The target is a fatty-acyl-CoA synthase from the Terrabacteria group, possibly a single domain: MIITGGENVYSPEVERVLAEHPDVADVAVIGVPDDRWGESVKAVVQPVDGHSLDPDDLVAYARRRLAGYKVPRSIDVVAEMPRNATGKILKKVLRHPYWPDRAI

The starting binder is a nanobody: QVQLVESGGGLVQPGGSLRLSCAASGFSPDEEIVLGMGWFRQAPGQGLEAVAAIGIIIIRTYYADSVKGRFTISRDNSKNTLYLQMNSLRAEDTAVYYCAAKGYIIDEEGKVTTYWGQGTLVTVSS

Computed backbone of the complex, before any changes:
């Protein structure tokens, strides 16, 4: 459950919508800290091999299919989704602070 | 076992350039995810300062304000090697430079560990 601007967002709902996009091979939807919204919705996507993925196109795709507050405010692209031995996506890895915002 | 080995340090005049390398080995992809790598430095009598870093899963770069525009971090994925290109060097860049890597242990707890190299000395002097 992601809470953005006081609204509840169910990440599996957003994930199902984004996973239908023809250039998306895999997707994880997470909440990230946001000074304006408390949390903002971020989609982390792995493109289909050999495809390019335009983040603006993916946002537009989501906007046509989801209520506005559920639409990701940011997109990250990964080459390969991080998973544990049971195949579970490691959302903690995707949320972990990265540079330039944090020192190691 | 994880090892980080720095090279490329030395003596250089102000305005000169050096390229540091950090060879990383010993990570088991089944057991650990490298989140990021970076360069830190310590001048004599001073604390450790983050210089530059690069994320591995989500590629982002960080530079300390003191080095922006002069230093460039990069990584060669095929060789597990991190680089720091240092241009327009100044006396205040004199320090031991350490490579570091942040690893996420793949288990239910999700521990994060920082690995450090031994350091390479950079001296910028006339």
């Amino acid at each position: 459950m992601i809470i953005t601007g006081g609204e509840n967002v169910y990440s599996p709902e957003v994930e199902r919508v984004l996973a239908e996009h023809p250039d998306v091979a895999d997707v994880a939807v997470i909440g990230v800290p946001d000074d304006r919204w408390g949390e903002s919705v971020k989609a982390v996507v792995q493109p289909v091999d050999g495809h390019s993925l335009d983040p603006d196109d993916l946002v537009a795709y989501a906007r046509r299919r989801l209520a506005g507050y559920k639409v990701p405010r940011s997109i990250d692209v990964v080459a390969e989704m991080p998973r544990n031995a049971t195949g579970k996506i490691l959302k903690k890895v995707l949320r972990h602070p990265y540079w330039p915002d944090r020192a190691i | 076992q994880v090892q980080l080995v720095e090279s490329g340090g030395g003596l250089v005049q102000p305005g000169g350039s050096l390229r540091l390398s950090c060879a990383a080995s010993g990570f088991s992809p089944d057991e650990e995810i490298v989140l990021g790598m970076g360069w830190f430095r310590q001048a004599p009598g001073q604390g450790l300062e983050a210089v530059a870093a690069i994320g591995i899963i989500i590629i982002r770069t960080y530079y300390a304000d003191s080095v922006k525009g002069r230093f460039t971090i990069s990584r060669d994925n095929s060789k597990n090697t991190l680089y720091l290109q240092m241009n327009s060097l100044r006396a205040e860049d004199t320090a031991v430079y350490y490579c570091a890597a942040k690893g996420y242990i793949i288990d239910e707890e999700g521990k994060v560990t920082t690995y450090w190299g031994q350091g390479t000395l950079v001296t910028v002097s006339s």

Numbering runs sequentially along each chain, not by an antibody scheme. The site centres on a helical stretch of the target bearing K92, V93, H96 and Y98, flanked by strand residue D76 and loop residues N84, W99 and I104. All structures and binding changes here are computed, not measured. Each mutant is compared with the baseline, the best design so far.

## Mutant 1

Problem: Is the I33F mutant a poorer binder than the baseline?

Solution: No, it is predicted to be equivalent, and the baseline stands. In CDR1, the larger phenylalanine leaves target V93 for P82 and L90, apparently an even hydrophobic trade.

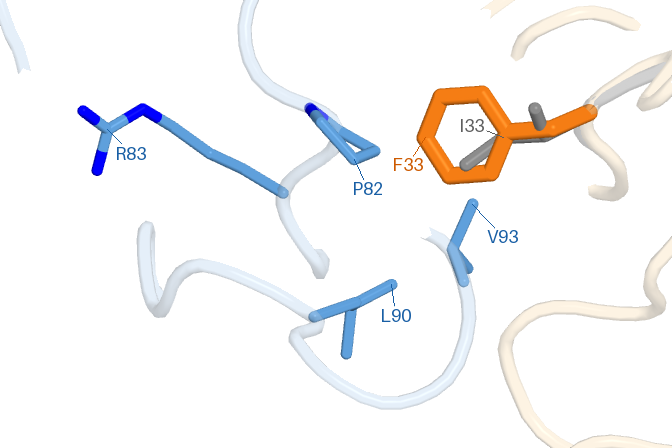
I33F, old side chain gray and new orange, with target P82, L90 and V93 in blue. These views use one predicted model apiece and draw its polar contacts as dashes; the description keeps to bonds found in a majority of the models.

## Mutant 2

Problem: How do I58V, K102E, G103V and Y104F alter recognition of the target?

Solution: Predicted recognition improves, and all four edits carry forward. In CDR3, K102 rested against target I104; glutamate keeps that contact and adds hydrogen bonds to H96 and the A103 backbone. Binder V58 trades target Y98 for P97, F104 keeps tyrosine's partners, and V103 makes no lasting contact. The hydrogen bonds plausibly help, but no edit is isolated here.

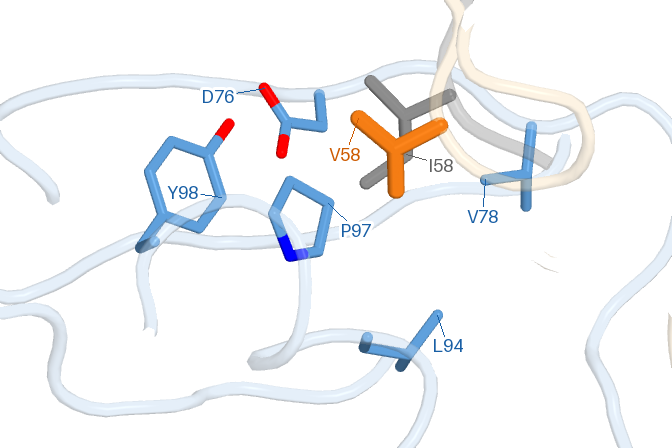
I58V with target D76, P97 and Y98.

## Mutant 3

Problem: Does the G38S, R60N mutant bind less well than the baseline?

Solution: Yes, weaker binding is predicted. In CDR2, asparagine loses arginine's contact with target Y98. Serine presses on target I104, which glycine only grazed, and may crowd binder E102 away from it.

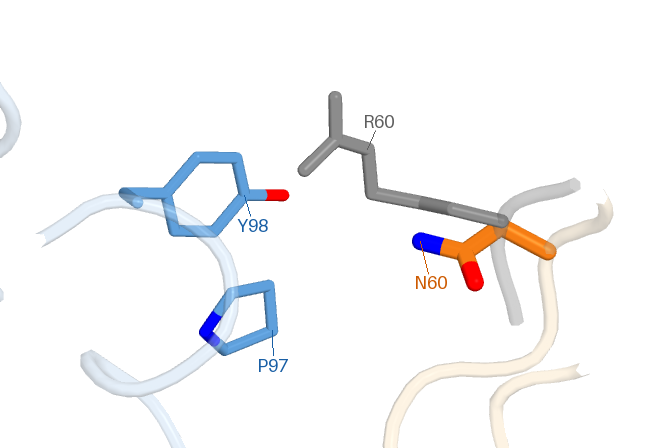
R60N with target P97 and Y98.

## Mutant 4

Problem: Consider R60S. Does it raise, lower or preserve binding?

Solution: It preserves predicted binding and is not kept. Serine gives up target Y98 but removes a positive charge near target R102, changes that may cancel. This casts suspicion on G38S in the previous mutant.

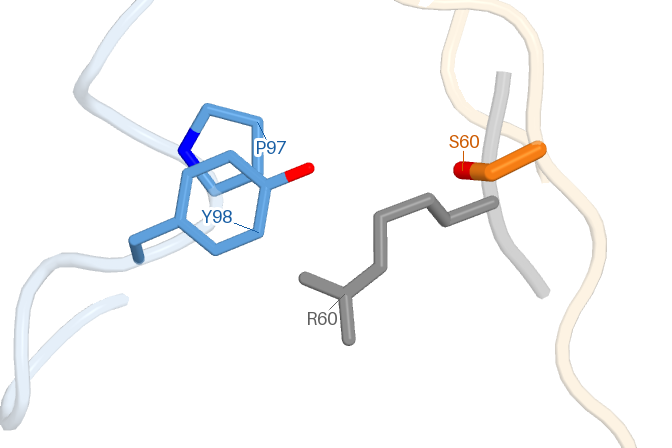
R60S with target P97 and Y98.

## Mutant 5

Problem: Is the R60K mutant a poorer binder?

Solution: No, it is modelled as equivalent, so arginine stays. Lysine retains target Y98 without approaching R102, suggesting that this repulsion costs little.

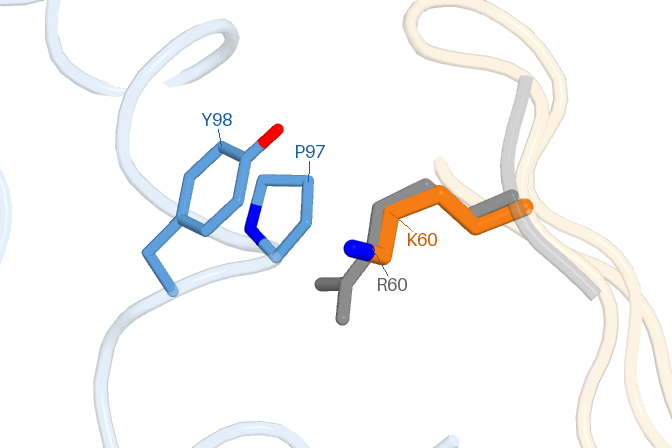
R60K with target P97 and Y98.

## Mutant 6

Problem: How do L35H and E102Y alter recognition?

Solution: Predicted recognition worsens. Bulky tyrosine still touches target H96 but loses glutamate's hydrogen bonds. In CDR1, the more polar histidine exchanges target H96 for Y98, and the whole binder shifts. Either edit could be responsible.

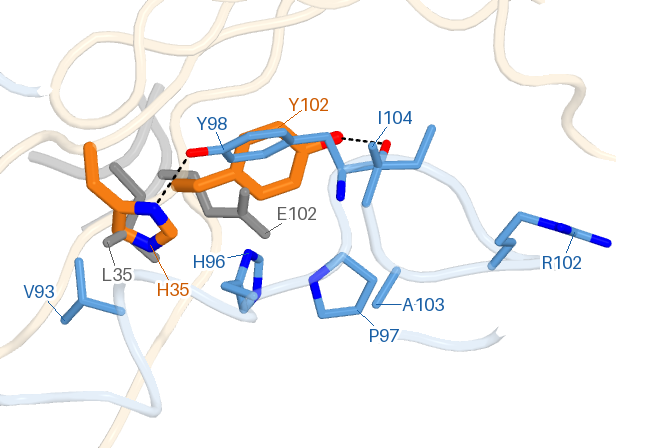
E102Y and L35H with target V93, H96, Y98 and A103.

## Mutant 7

Problem: Does the G55L, I59P mutant bind less well?

Solution: No, it is predicted to bind better and becomes the baseline. Neither CDR2 position engaged the target before. Leucine now lies against nonpolar target P97 and I104, while proline brushes V77 and may stiffen the loop. Binder R60 also gains a salt bridge to target D76. The edits' contributions cannot be separated.

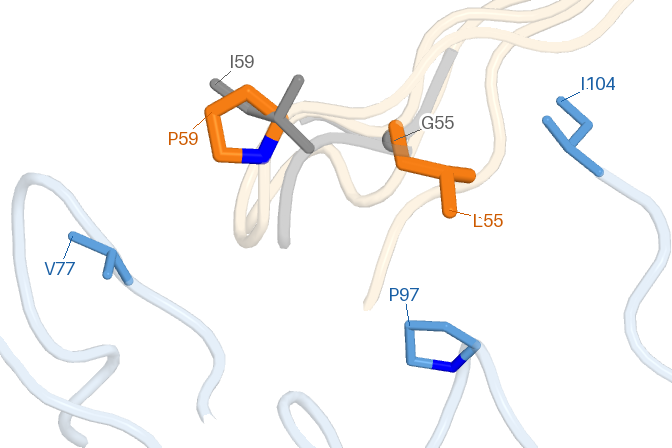
G55L and I59P with target V77, P97 and I104.

## Mutant 8

Problem: Consider E31T, G36S, V58I and R60G. Do they raise, lower or preserve binding?

Solution: They lower predicted binding. Glycine forfeits arginine's salt bridge to target D76 and hydrogen bond to Y98, while isoleucine adds target L94. Binder T31 and S36 contact little or nothing, and L55 slips off target I104. No single cause is established.

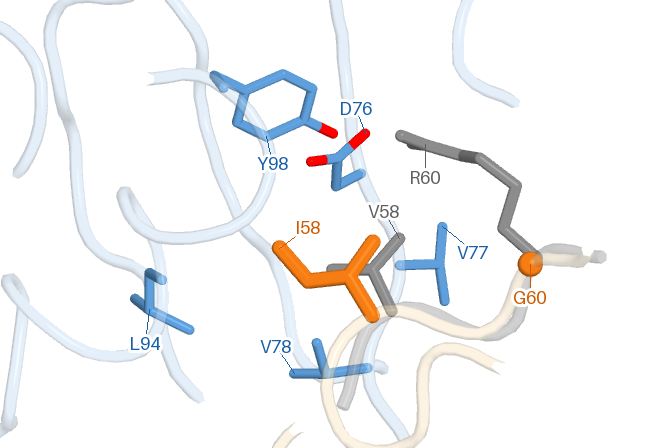
V58I and R60G with target D76, L94 and Y98.

## Mutant 9

Problem: Is the S28N, L55N, I105N, D107E mutant a poorer binder?

Solution: Yes, it is predicted to be poorer. Binder N55 keeps target P97 but loses I104, perhaps because an amide suits that greasy side chain poorly. The other edited residues make no stable contact, though they could act indirectly.

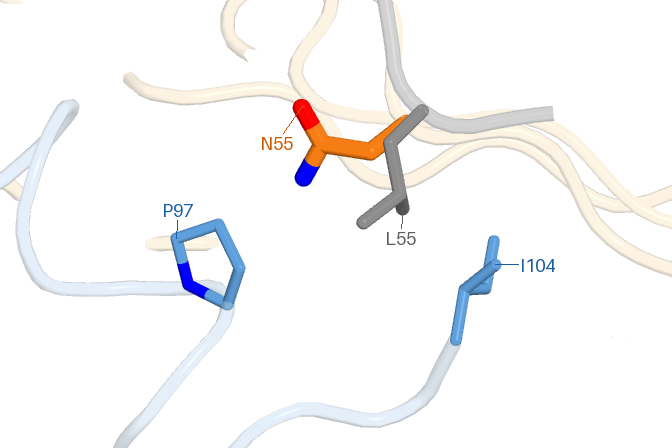
L55N with target P97 and I104.

## Mutant 10

Problem: How do G36N, E102D, I106G and T114E alter recognition?

Solution: Modelled recognition worsens sharply. Aspartate keeps the charge but seems too short for glutamate's hydrogen bonds to target H96 and A103. Binder G106 loses target N84, E114 loses a glancing contact with target A103, and N36 merely skims target H96. The damage may be shared.

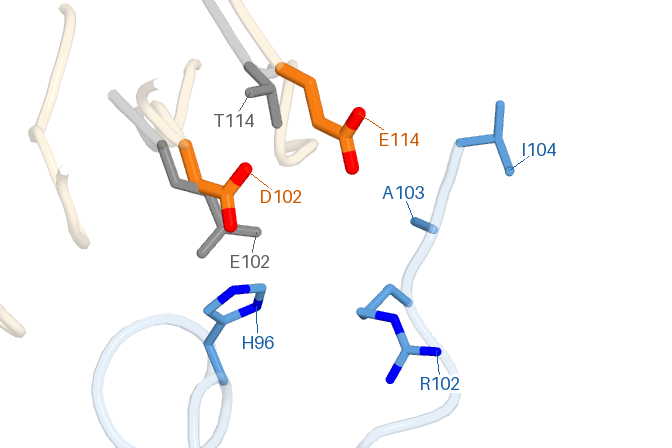
E102D and T114E with target H96, A103 and I104.

## Mutant 11

Problem: Does the G36S, L55G, V58I, R60G mutant bind less well?

Solution: No, it is expected to bind about as well, and the baseline stays. The packing of binder L55 and the salt bridge of R60 both vanish, while I58 adds target L94 and P97. That may compensate, but the contacts do not clearly explain why this fares better than mutant 8.

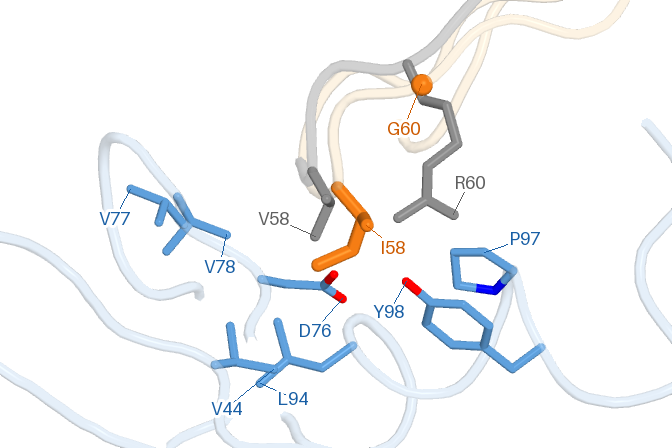
V58I and R60G with target D76, L94, P97 and Y98.

## Mutant 12

Problem: Consider E102K. Does it raise, lower or preserve binding?

Solution: It greatly lowers predicted binding. Lysine still bonds to the backbone of target A103 but loses H96 and I104. This lone reversal shows that the glutamate matters, probably because its carboxylate can accept a hydrogen bond from histidine, which charged lysine cannot.

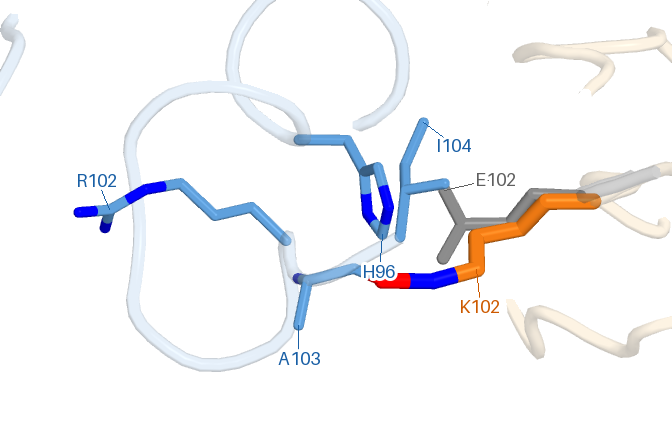
E102K with target H96, A103 and I104.

## Mutant 13

Problem: Is the G36M mutant a poorer binder?

Solution: Yes, it is computed to be poorer. Methionine leans on target I104, which this CDR1 glycine hardly reached, but binder L55 and I57 lose target I104 and V93, respectively. The added bulk may unseat CDR2.

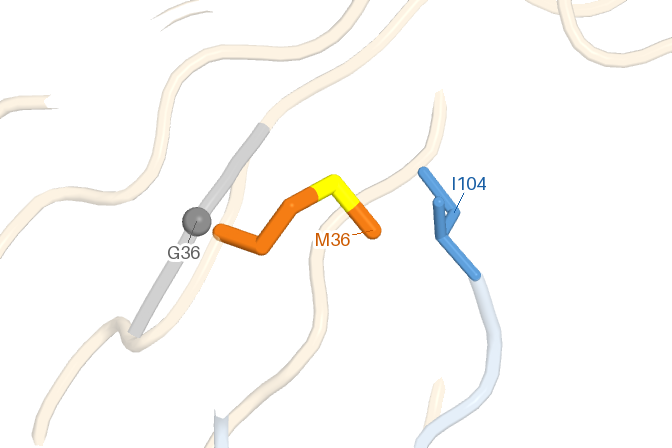
G36M with target I104.

## Mutant 14

Problem: How do G36Q, P59G, R60Q and F104W alter recognition?

Solution: Predicted recognition becomes far worse. Binder Q36 puts bulk against target I104, Q60 keeps the hydrogen bond to target Y98 but cannot form the salt bridge, and G59 may loosen CDR2. Tryptophan exchanges target L90 for H96. Any of these could contribute.

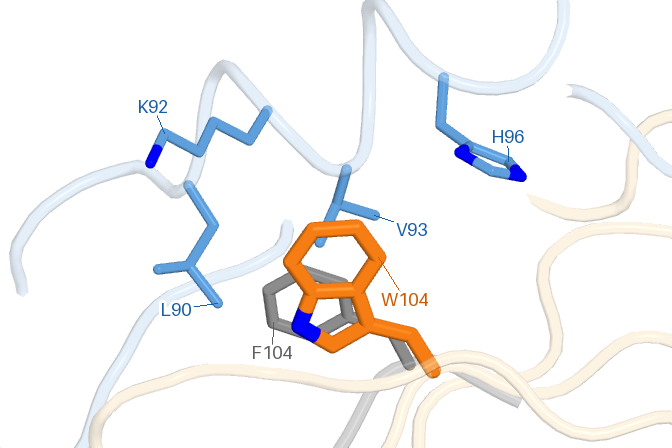
F104W with target L90, K92, V93 and H96.

## Mutant 15

Problem: Does the G38M mutant bind less well?

Solution: Yes, it is predicted to bind far less well. Methionine settles against target I104, while binder F40, L55 and E102 all lose their packing there. Glycine apparently leaves the room that this target side chain needs.

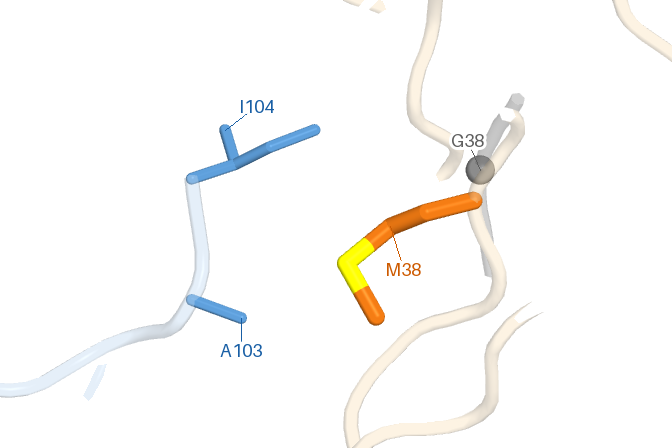
G38M with target A103 and I104.

## Mutant 16

Problem: Consider I105D. Does it raise, lower or preserve binding?

Solution: It raises predicted binding and joins the baseline. Neither side chain holds a target contact at this CDR3 position. Elsewhere, binder L35 gains target W99 and binder V58 gains target L94 and P97, while some CDR3 contacts lapse. The effect seems indirect, and its mechanism is unclear.

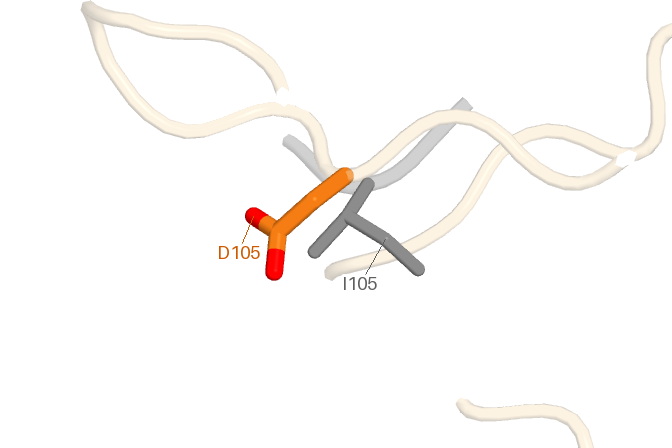
I105D, with no target residue near enough to draw.

## Mutant 17

Problem: Is the G36A mutant a poorer binder?

Solution: No, it is predicted to be equivalent, and glycine stays. Alanine takes up contact with target I104 as binder L55 loses it. A methyl group seems to fit where methionine was too large.

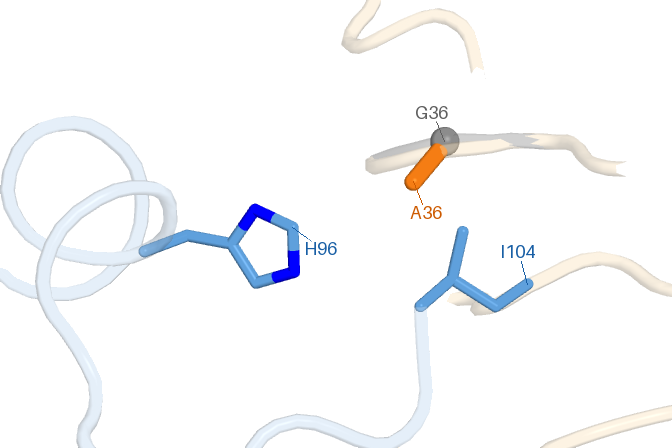
G36A with target H96 and I104.

## Mutant 18

Problem: How does I54D alter recognition?

Solution: Predicted recognition worsens greatly. Isoleucine only grazed target I104 and aspartate holds no contact, so the direct loss explains little. Neighbouring binder residues I57 and V58 change partners, hinting that a charge here disturbs the shape of CDR2.

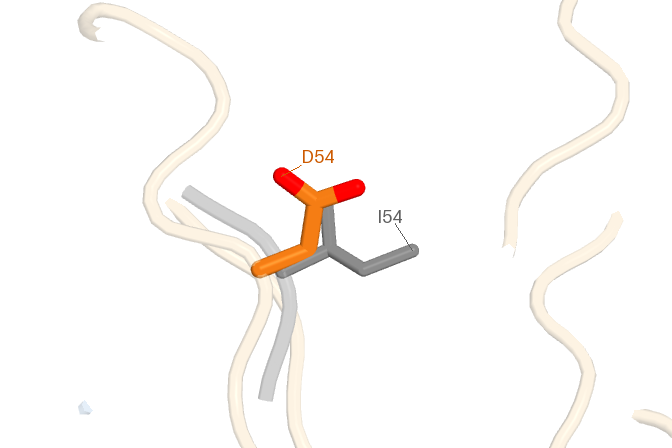
I54D, with no target residue near enough to draw.

## What the target wants

The best design is mutant 16, which carries G55L, I58V, I59P, K102E, G103V, Y104F and I105D and is predicted to bind far better than the start: QVQLVESGGGLVQPGGSLRLSCAASGFSPDEEIVLGMGWFRQAPGQGLEAVAAILIIVPRTYYADSVKGRFTISRDNSKNTLYLQMNSLRAEDTAVYYCAAEVFDIDEEGKVTTYWGQGTLVTVSS

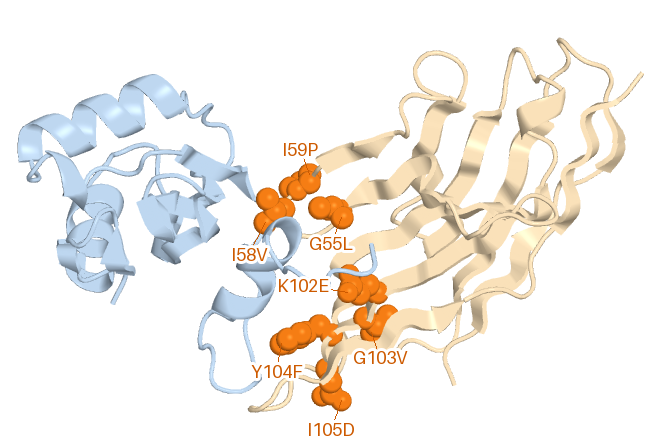
The final complex, target pale blue and binder pale orange, with side chains changed from the start as orange spheres.

The predictions most clearly favor glutamate at binder position 102, hydrogen bonding to target H96 and the backbone of A103 and I104. Hydrophobic side chains carry much of the remaining interface: binder I33, L35, I57 and F104 gather on target V93, binder L55 and V58 cover target P97, and binder F40 and L55 meet target I104. Binder R60 pairs with target D76, although it and L55 prove dispensable in one combination.

On the binder, the predictions also favor glycine at 38 and a small residue at 36, apparently to leave room for target I104. They prefer aspartate to isoleucine at 105 and the reverse at 54, though neither position makes much contact. They argue against replacing E102, and against bulky side chains that gain a contact by displacing their neighbours.